The target was a bacterial VOC domain-containing protein.

Target sequence: MIAHAHLHVSDYEASKAFYTKVLATLGYTNNMEFGQAAGFFDGKNTDLWVLKEDVVPTHLAFEAKSKEEVRAFYETALAEGATDNGGPGYREDYWAGYYAAFFIDPDGHNIEAAYWDYEKAGEIGPE

Starting minibinder sequence: SAEFLAELKRLINAGVKAVEDGDEEAKDDAFYDLDYLIQDYAGDDGRKNAKKMTDMLEENGLYDDFYDFMFHQ

Predicted complex (target, then binder):
């Protein structure tokens, strides 16, 4: 995961409100704002900025700390009006312990939360 | 503080120069260092400290360069 991500949105106030609720499920807070750029703090760094800019739909993935976080992330996003793009579940074709969910946000961004379930994958020989 | 402002100014100017020069490595270095400085300054009270930083940048004529470099990439 890159250390600095910018997510371009068309309706700043609506998207700031949306992501404040959705990312709270992963432990983020909206801790900074410069003009129409909102910073989201994960407890260590403000690594995500939601900002008003010309939109090019993209894919952004967040690390979750549990399967429960992945579910809450997904359910909150859909409750707030996002489009379903893959419900919570293991993606075993990718990696045995990879548990993820996806939604499409109001600007067409594919947003993912994923949990690396090392207990499920522990028989593979961890690093 | 005067030390914080001096470092902020140095990093913003380095970033602006890197963009003008098309130097992608210098751009990434300045961005990383500036982002680190902002987060260190923000601490646990980032909402209030971002306002103070905005006021400081505006008072010193640095806000537009800061915003463009930080968020225009």
């Amino acid at each position: 995961m890159i250390a600095h991500a910018h997510l371009h949105v068309s309706d700043y106030e609506a998207s700031k409100a949306f992501y404040t609720k959705v990312l709270a499920t992963l432990g983020y807070t909206n801790n900074m704002e410069f003009g129409q750029a909102a910073g989201f703090f994960d407890g260590k760094n403000t690594d995500l900025w939601v900002l008003k800019e010309d939109v090019v739909p993209t894919h952004l993935a967040f690390e979750a700390k549990s399967k429960e976080e992945v579910r809450a992330f997904y359910e909150t996003a859909l409750a707030e009006g996002a489009t379903d793009n893959g419900g919570p579940g293991y993606r075993e074709d990718y990696w045995a312990g990879y548990y993820a969910a996806f939604f499409i946000d109001p600007d067409g961004h594919n947003i993912e939360a994923a949990y690396w379930d090392y207990e499920k994958a522990g028989e593979i020989g961890p690093e | 503080s005067a030390e914080f402002l001096a470092e902020l100014k140095r990093l913003i100017n380095a970033g602006v120069k890197a963009v003008e020069d098309g130097d992608e490595e210098a751009k990434d270095d300045a961005f990383y260092d500036l982002d680190y400085l902002i987060q260190d300054y923000a601490g646990d009270d980032g909402r209030k400290n971002a306002k103070k930083m905005t006021d400081m940048l505006e008072e010193n004529g640095l806000y537009d360069d800061f915003y463009d470099f930080m968020f225009h990439q």

All structures and changes in binding were predicted by computation, and none was measured.

The first trial made Tyr63Phe, and relative to the starting design, predicted binding improved. In the binder's helix 4, tyrosine had only grazed target Phe34 and Gly35, whereas phenylalanine packed against Phe34. Removing the polar hydroxyl probably let the ring settle against its nonpolar neighbour. This variant became the incumbent, the design on which further mutations were made.

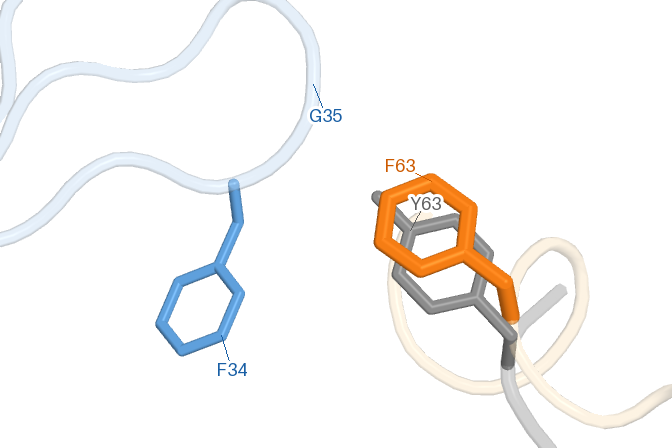
Tyr63Phe beside target Phe34 and Gly35, with the old side chain gray, the new one orange and target residues blue. Dashes in these pictures mark polar contacts in a single prediction; the description keeps to bonds found in a majority of the models.

For Met53Ile with Asn60Glu, both in helix 3, the model expected binding to rise. Isoleucine kept methionine's contact with target Phe34, perhaps offering a more rigid surface, while position 60 had no lasting target contact in either form. Binder Arg47 also gained a hydrogen bond to the backbone of target Asn30. Both mutations were carried forward, though neither could be credited alone.

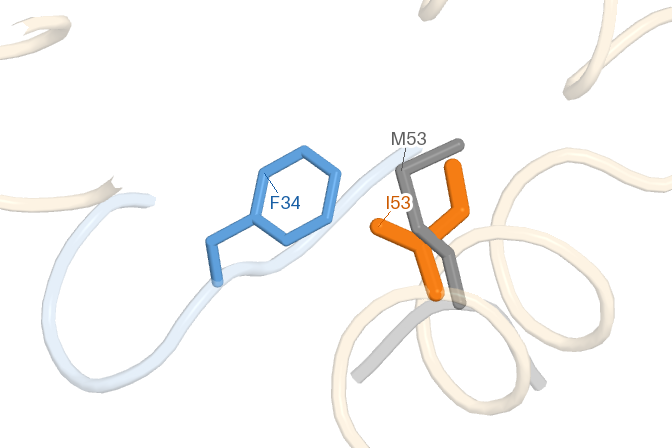
Met53Ile beside target Phe34.

Phe66Trp and Phe71Trp, in helix 4, sent predicted affinity sharply down. Trp66 still met target Phe34, but Trp71 exchanged that partner for target His6. Binder Phe63 also lost its packing against Phe34, and binder Tyr67 lost target Ala37. The larger rings may have crowded a closely fitted aromatic cluster. The incumbent stayed.

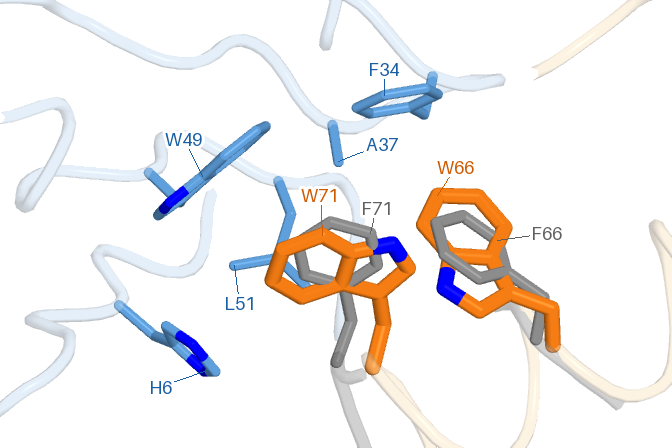
Phe71Trp and Phe66Trp with target His6, Phe34, Ala37, Trp49 and Leu51.

The next trial paired Asp35Tyr with Ile53Met, and predicted binding deteriorated relative to the incumbent. In helix 2, tyrosine removed a negative charge near target Asp47, touched target Ile2 and Thr46, and hydrogen-bonded to the Thr46 backbone. Met53 still met target Phe34. However, binder Gln39 lost its packing against Thr46, and binder Arg47 its bond to the target Asn30 backbone. The new contacts may have come at the expense of existing ones, and the pair was dropped.

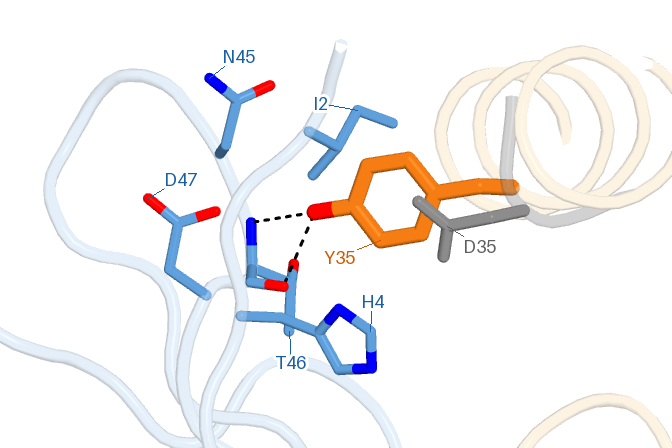
Asp35Tyr with target Ile2, His4, Asn45, Thr46 and Asp47.

For Phe31His with Ile38Ala, in helix 2, the model expected binding to fall steeply. Histidine only brushed target His4, where phenylalanine had packed, and alanine touched target Met32 instead of Phe34. Binder Gln39 gained target Phe41 but lost its hydrogen bond to the Thr46 backbone. Shrinking two hydrophobic side chains probably loosened the helix's fit, and neither mutation was kept.

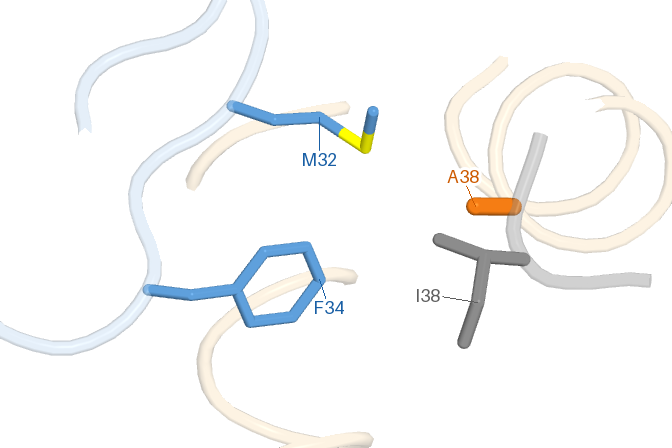
Ile38Ala beside target Met32 and Phe34.

With Phe63Val and Phe66Met, predicted affinity went far down. Both helix 4 rings had rested on target Phe34, and Phe63 also on target Gly35. The variant could not be placed reliably, so its contacts were unknown, but lost aromatic packing was a plausible cause. The incumbent stood.

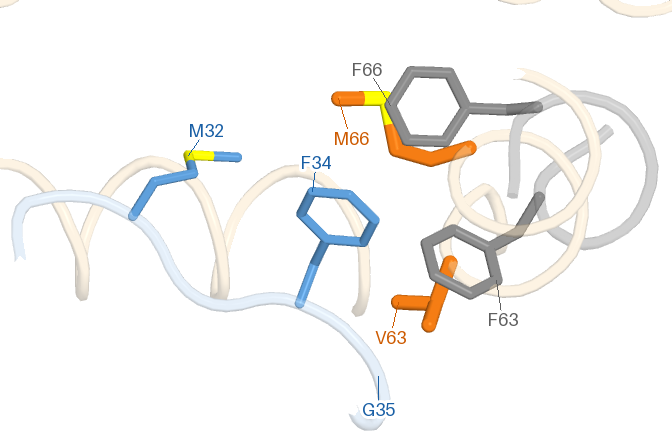
Phe63Val and Phe66Met with target Met32, Phe34 and Gly35.

Ile38Leu came with His72Gly, and predicted binding weakened against the incumbent. Leucine still reached target Phe34, while glycine, in the binder's terminal loop, gave up a faint contact with target Glu53. Binder Ala50 lost target Met32, and binder Arg47 lost its bond to the target Asn30 backbone. Either altered branching or a more flexible tail could have been responsible, and both mutations were discarded.

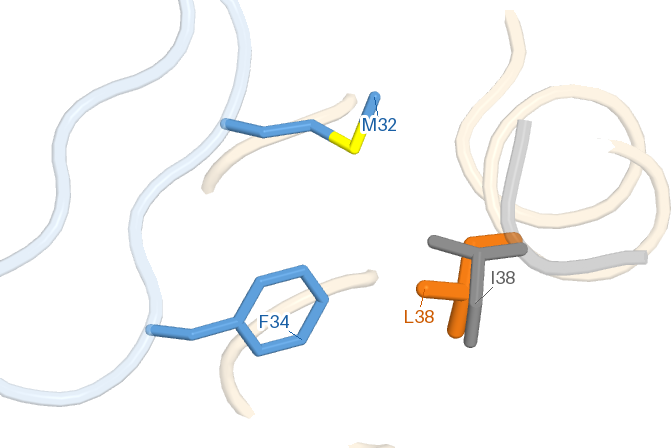
Ile38Leu beside target Met32 and Phe34.

For Gln39Ser with Phe63Val, the model expected a large fall in binding and gave no dependable arrangement of the complex. In helix 2, Gln39 had lain against target Met32 and Thr46 and bonded to the latter's backbone, a reach that serine probably lacked. Phe63Val had now appeared in two heavy losses, which cast suspicion on it without isolating it. The incumbent remained.

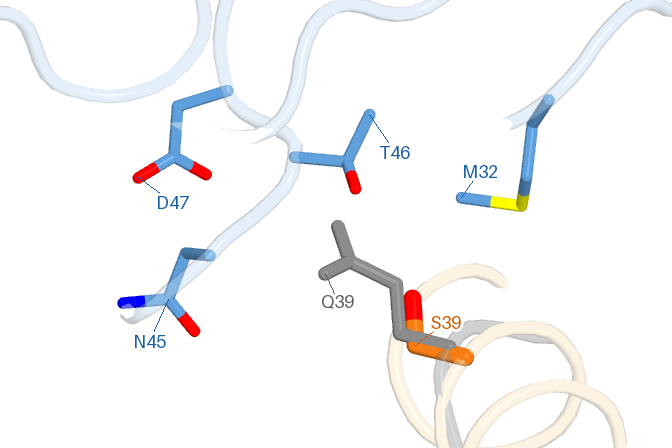
Gln39Ser, laid onto the earlier design's pose, with target Met32, Asn45, Thr46 and Asp47.

Gln39Trp and Arg47Leu moved predicted affinity up. Tryptophan gave up the bond to target Thr46 but spread across target Asn31, Met32, Phe41, Asp47 and Trp49. In helix 3, leucine lost arginine's hydrogen bonds to target Asn30, kept the backbone-to-backbone bond with Asn31 and added packing against Met32. It also removed a positive charge near target Lys16, which may have relieved repulsion. The pair entered the incumbent together, their separate effects unresolved.

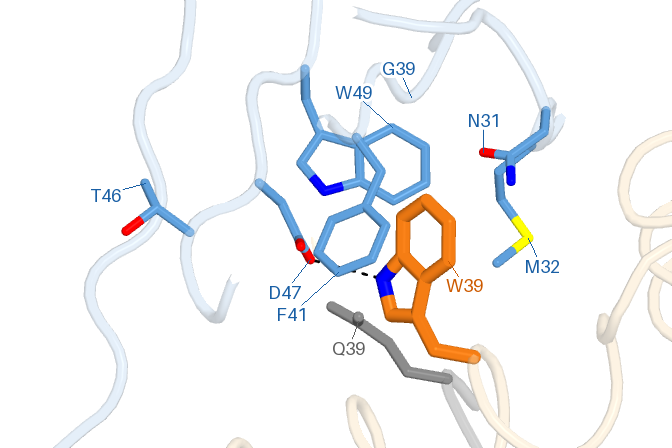
Gln39Trp with target Asn31, Met32, Phe41, Thr46, Asp47 and Trp49.

The following trial combined Phe66Asn with Tyr67Phe, and predicted binding deteriorated greatly. In the incumbent's helix 4, Phe66 had covered target Phe34, and Tyr67 target Ala37. The variant had no trustworthy placement, although a small polar amide seemed a poor substitute for a ring beside Phe34. Neither mutation was retained.

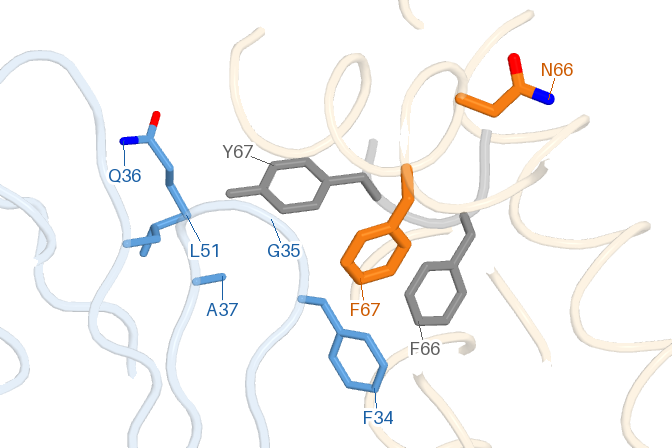
Tyr67Phe and Phe66Asn with target Phe34, Gly35, Gln36, Ala37 and Leu51.

For Leu47Thr with Ala50Ile, in helix 3, the model expected binding to fall sharply. Threonine scarcely reached target Asn31, losing leucine's backbone bond there and its packing against target Met32. Ile50 touched target Met32 and Phe34, just as alanine had, so its extra bulk may have pushed the helix away. The incumbent was unchanged.

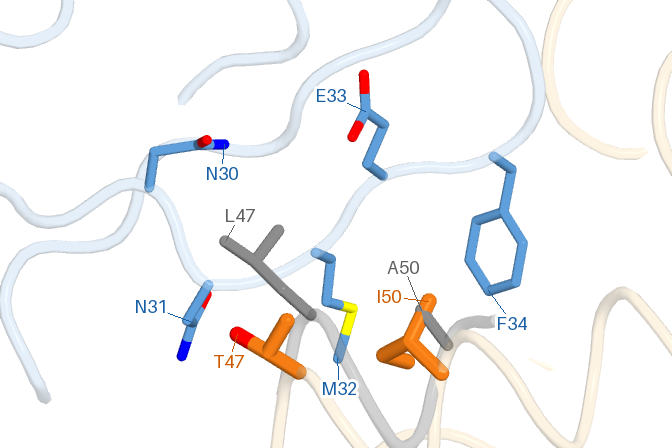
Ala50Ile and Leu47Thr with target Asn30, Asn31, Met32, Glu33 and Phe34.

Phe71Val and His72Tyr took predicted affinity far down. Phe71 had nestled among target Phe34, Ala37, Trp49 and Leu51, and in this incumbent His72 had hydrogen-bonded to target Glu53. The new complex was too uncertain to interpret, but valine was probably too small to cover that hydrophobic patch. The pair was set aside.

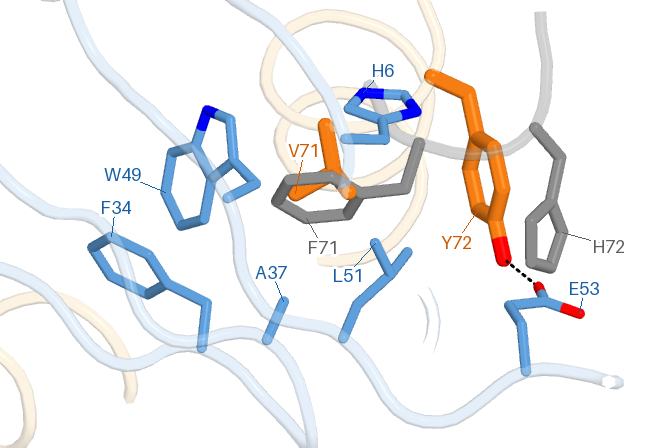
Phe71Val and His72Tyr with target Phe34, Ala37, Trp49, Leu51 and Glu53.

Tyr67Ser was tried alone, and predicted binding declined relative to the incumbent. Tyrosine had leaned on target Ala37, whereas serine made no persistent contact. This suggested that the helix 4 position needed enough length to reach the target, which a hydroxyl on a short side chain could not supply. Tyrosine stayed.

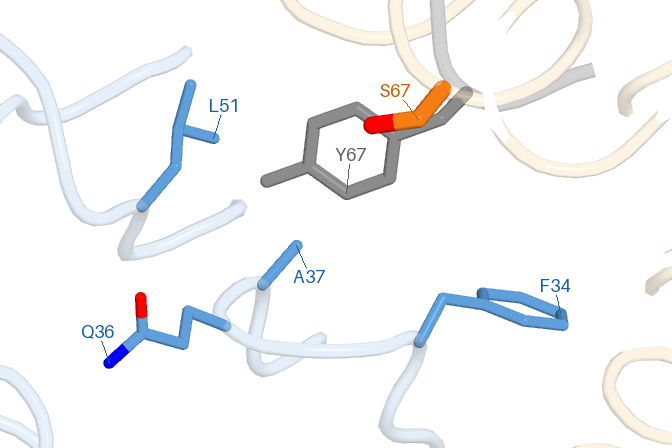
Tyr67Ser with target Phe34, Gln36, Ala37 and Leu51.

For Trp39Gln, the model expected binding to rise. Glutamine surrendered tryptophan's broad contacts, kept target Met32, and recovered both packing and the backbone hydrogen bond at target Thr46. A well-placed polar group apparently suited this site better than bulk. The variant became the incumbent, and since it differed from the earlier Gln39 incumbent only by Arg47Leu, leucine evidently accounted for that pair's gain.

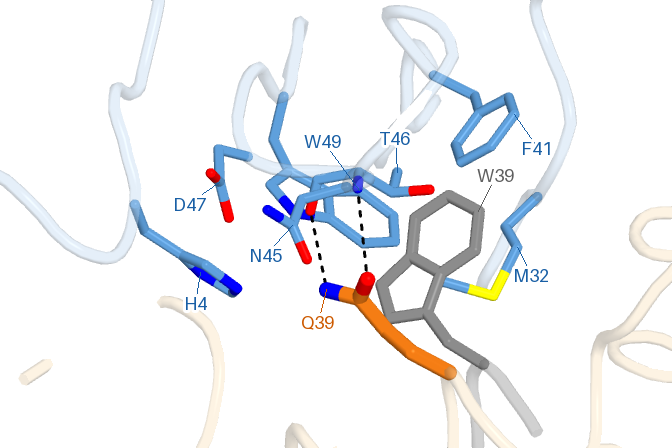
Trp39Gln with target Met32, Phe41, Thr46, Asp47 and Trp49.

With Ile53Met and His72Leu, predicted affinity stayed about level. Methionine preserved the contact with target Phe34, and leucine merely skimmed target Leu51 and Glu53. Binder Tyr67 gained a hydrogen bond to the target Gln36 backbone while binder Phe71 lost Leu51, changes that may have cancelled out. The incumbent was kept.

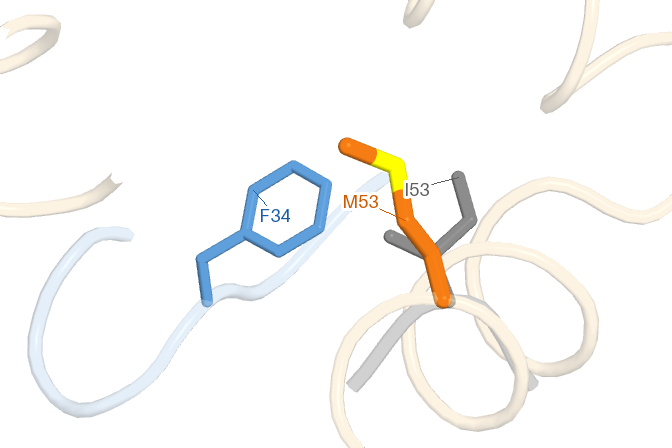
Ile53Met beside target Phe34.

Phe66Glu was tried next, and predicted binding deteriorated severely against the incumbent. The helix 4 ring that had packed against target Phe34 was gone, and no credible bound structure emerged. Putting a charge against a nonpolar surface was probably costly. This single mutation showed that position 66 mattered in its own right, and phenylalanine remained.

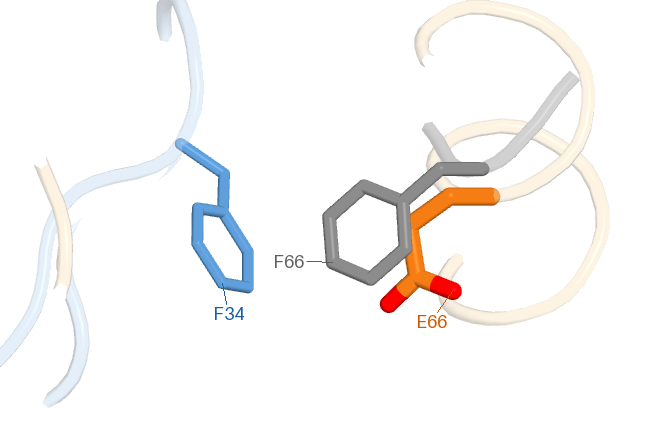
Phe66Glu beside target Phe34.

For Gly46Trp with Ala50Tyr, in helix 3, the model expected binding to fall a long way. Tryptophan pressed on target Asn31 and Met32, which glycine had hardly touched, and tyrosine added packing and a hydrogen bond at target Glu33. Yet binder Ala42 lost Met32, and binder Leu47 lost both its packing and its backbone bond with Asn31. The large side chains probably wedged the surfaces apart, and neither was adopted.

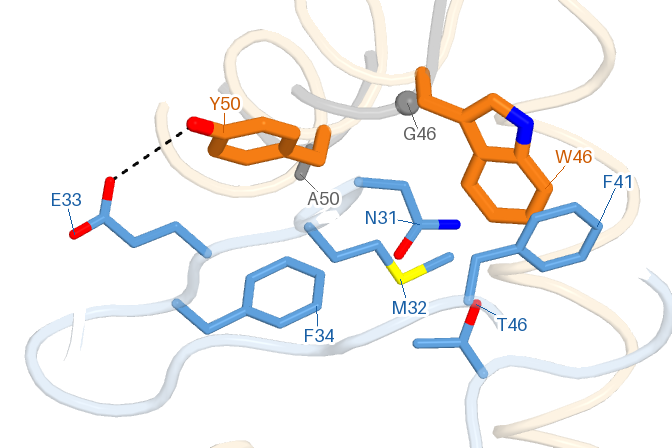
Ala50Tyr and Gly46Trp with target Asn31, Met32, Glu33 and Phe34.

The best design was the incumbent left by Trp39Gln. It carried Arg47Leu, Met53Ile, Asn60Glu and Tyr63Phe, had a confidently modelled interface, and was predicted to bind far better than the start.

Final sequence: SAEFLAELKRLINAGVKAVEDGDEEAKDDAFYDLDYLIQDYAGDDGLKNAKKITDMLEEEGLFDDFYDFMFHQ

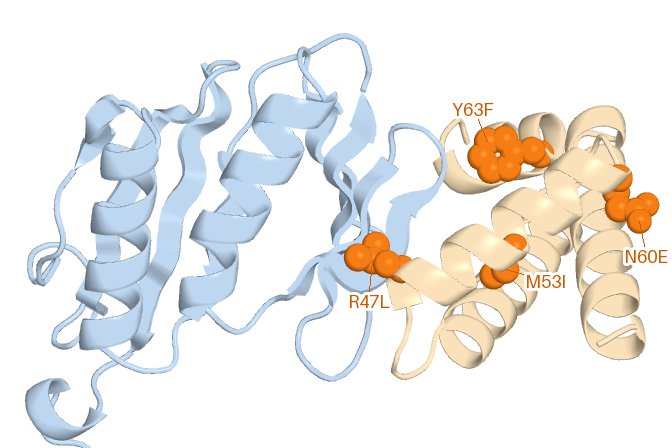
The whole final complex, with the target pale blue, the binder pale orange and side chains that differ from the start as orange spheres.

Overall, the predictions favored a binder that surrounded target Phe34 with hydrophobic side chains: aliphatic Ile38, Ala50 and Ile53, and aromatic Phe63, Phe66, Tyr67 and Phe71, the last also reaching target Ala37, Trp49 and Leu51. They preferred leucine at binder position 47, packed against target Met32 with its backbone bonded to target Asn31, and glutamine at 39, bonded to the target Thr46 backbone. Binder Phe31 and Asp35 held target His4, although neither was tested alone.

The predictions disfavored small or polar replacements for the helix 4 rings, tryptophans together at 66 and 71, and combinations that put bulk at binder positions 46 or 50. They favored a close fit that preserved the hydrogen bonds to the target's Asn31 and Thr46 backbones over larger side chains that simply touched more of the target.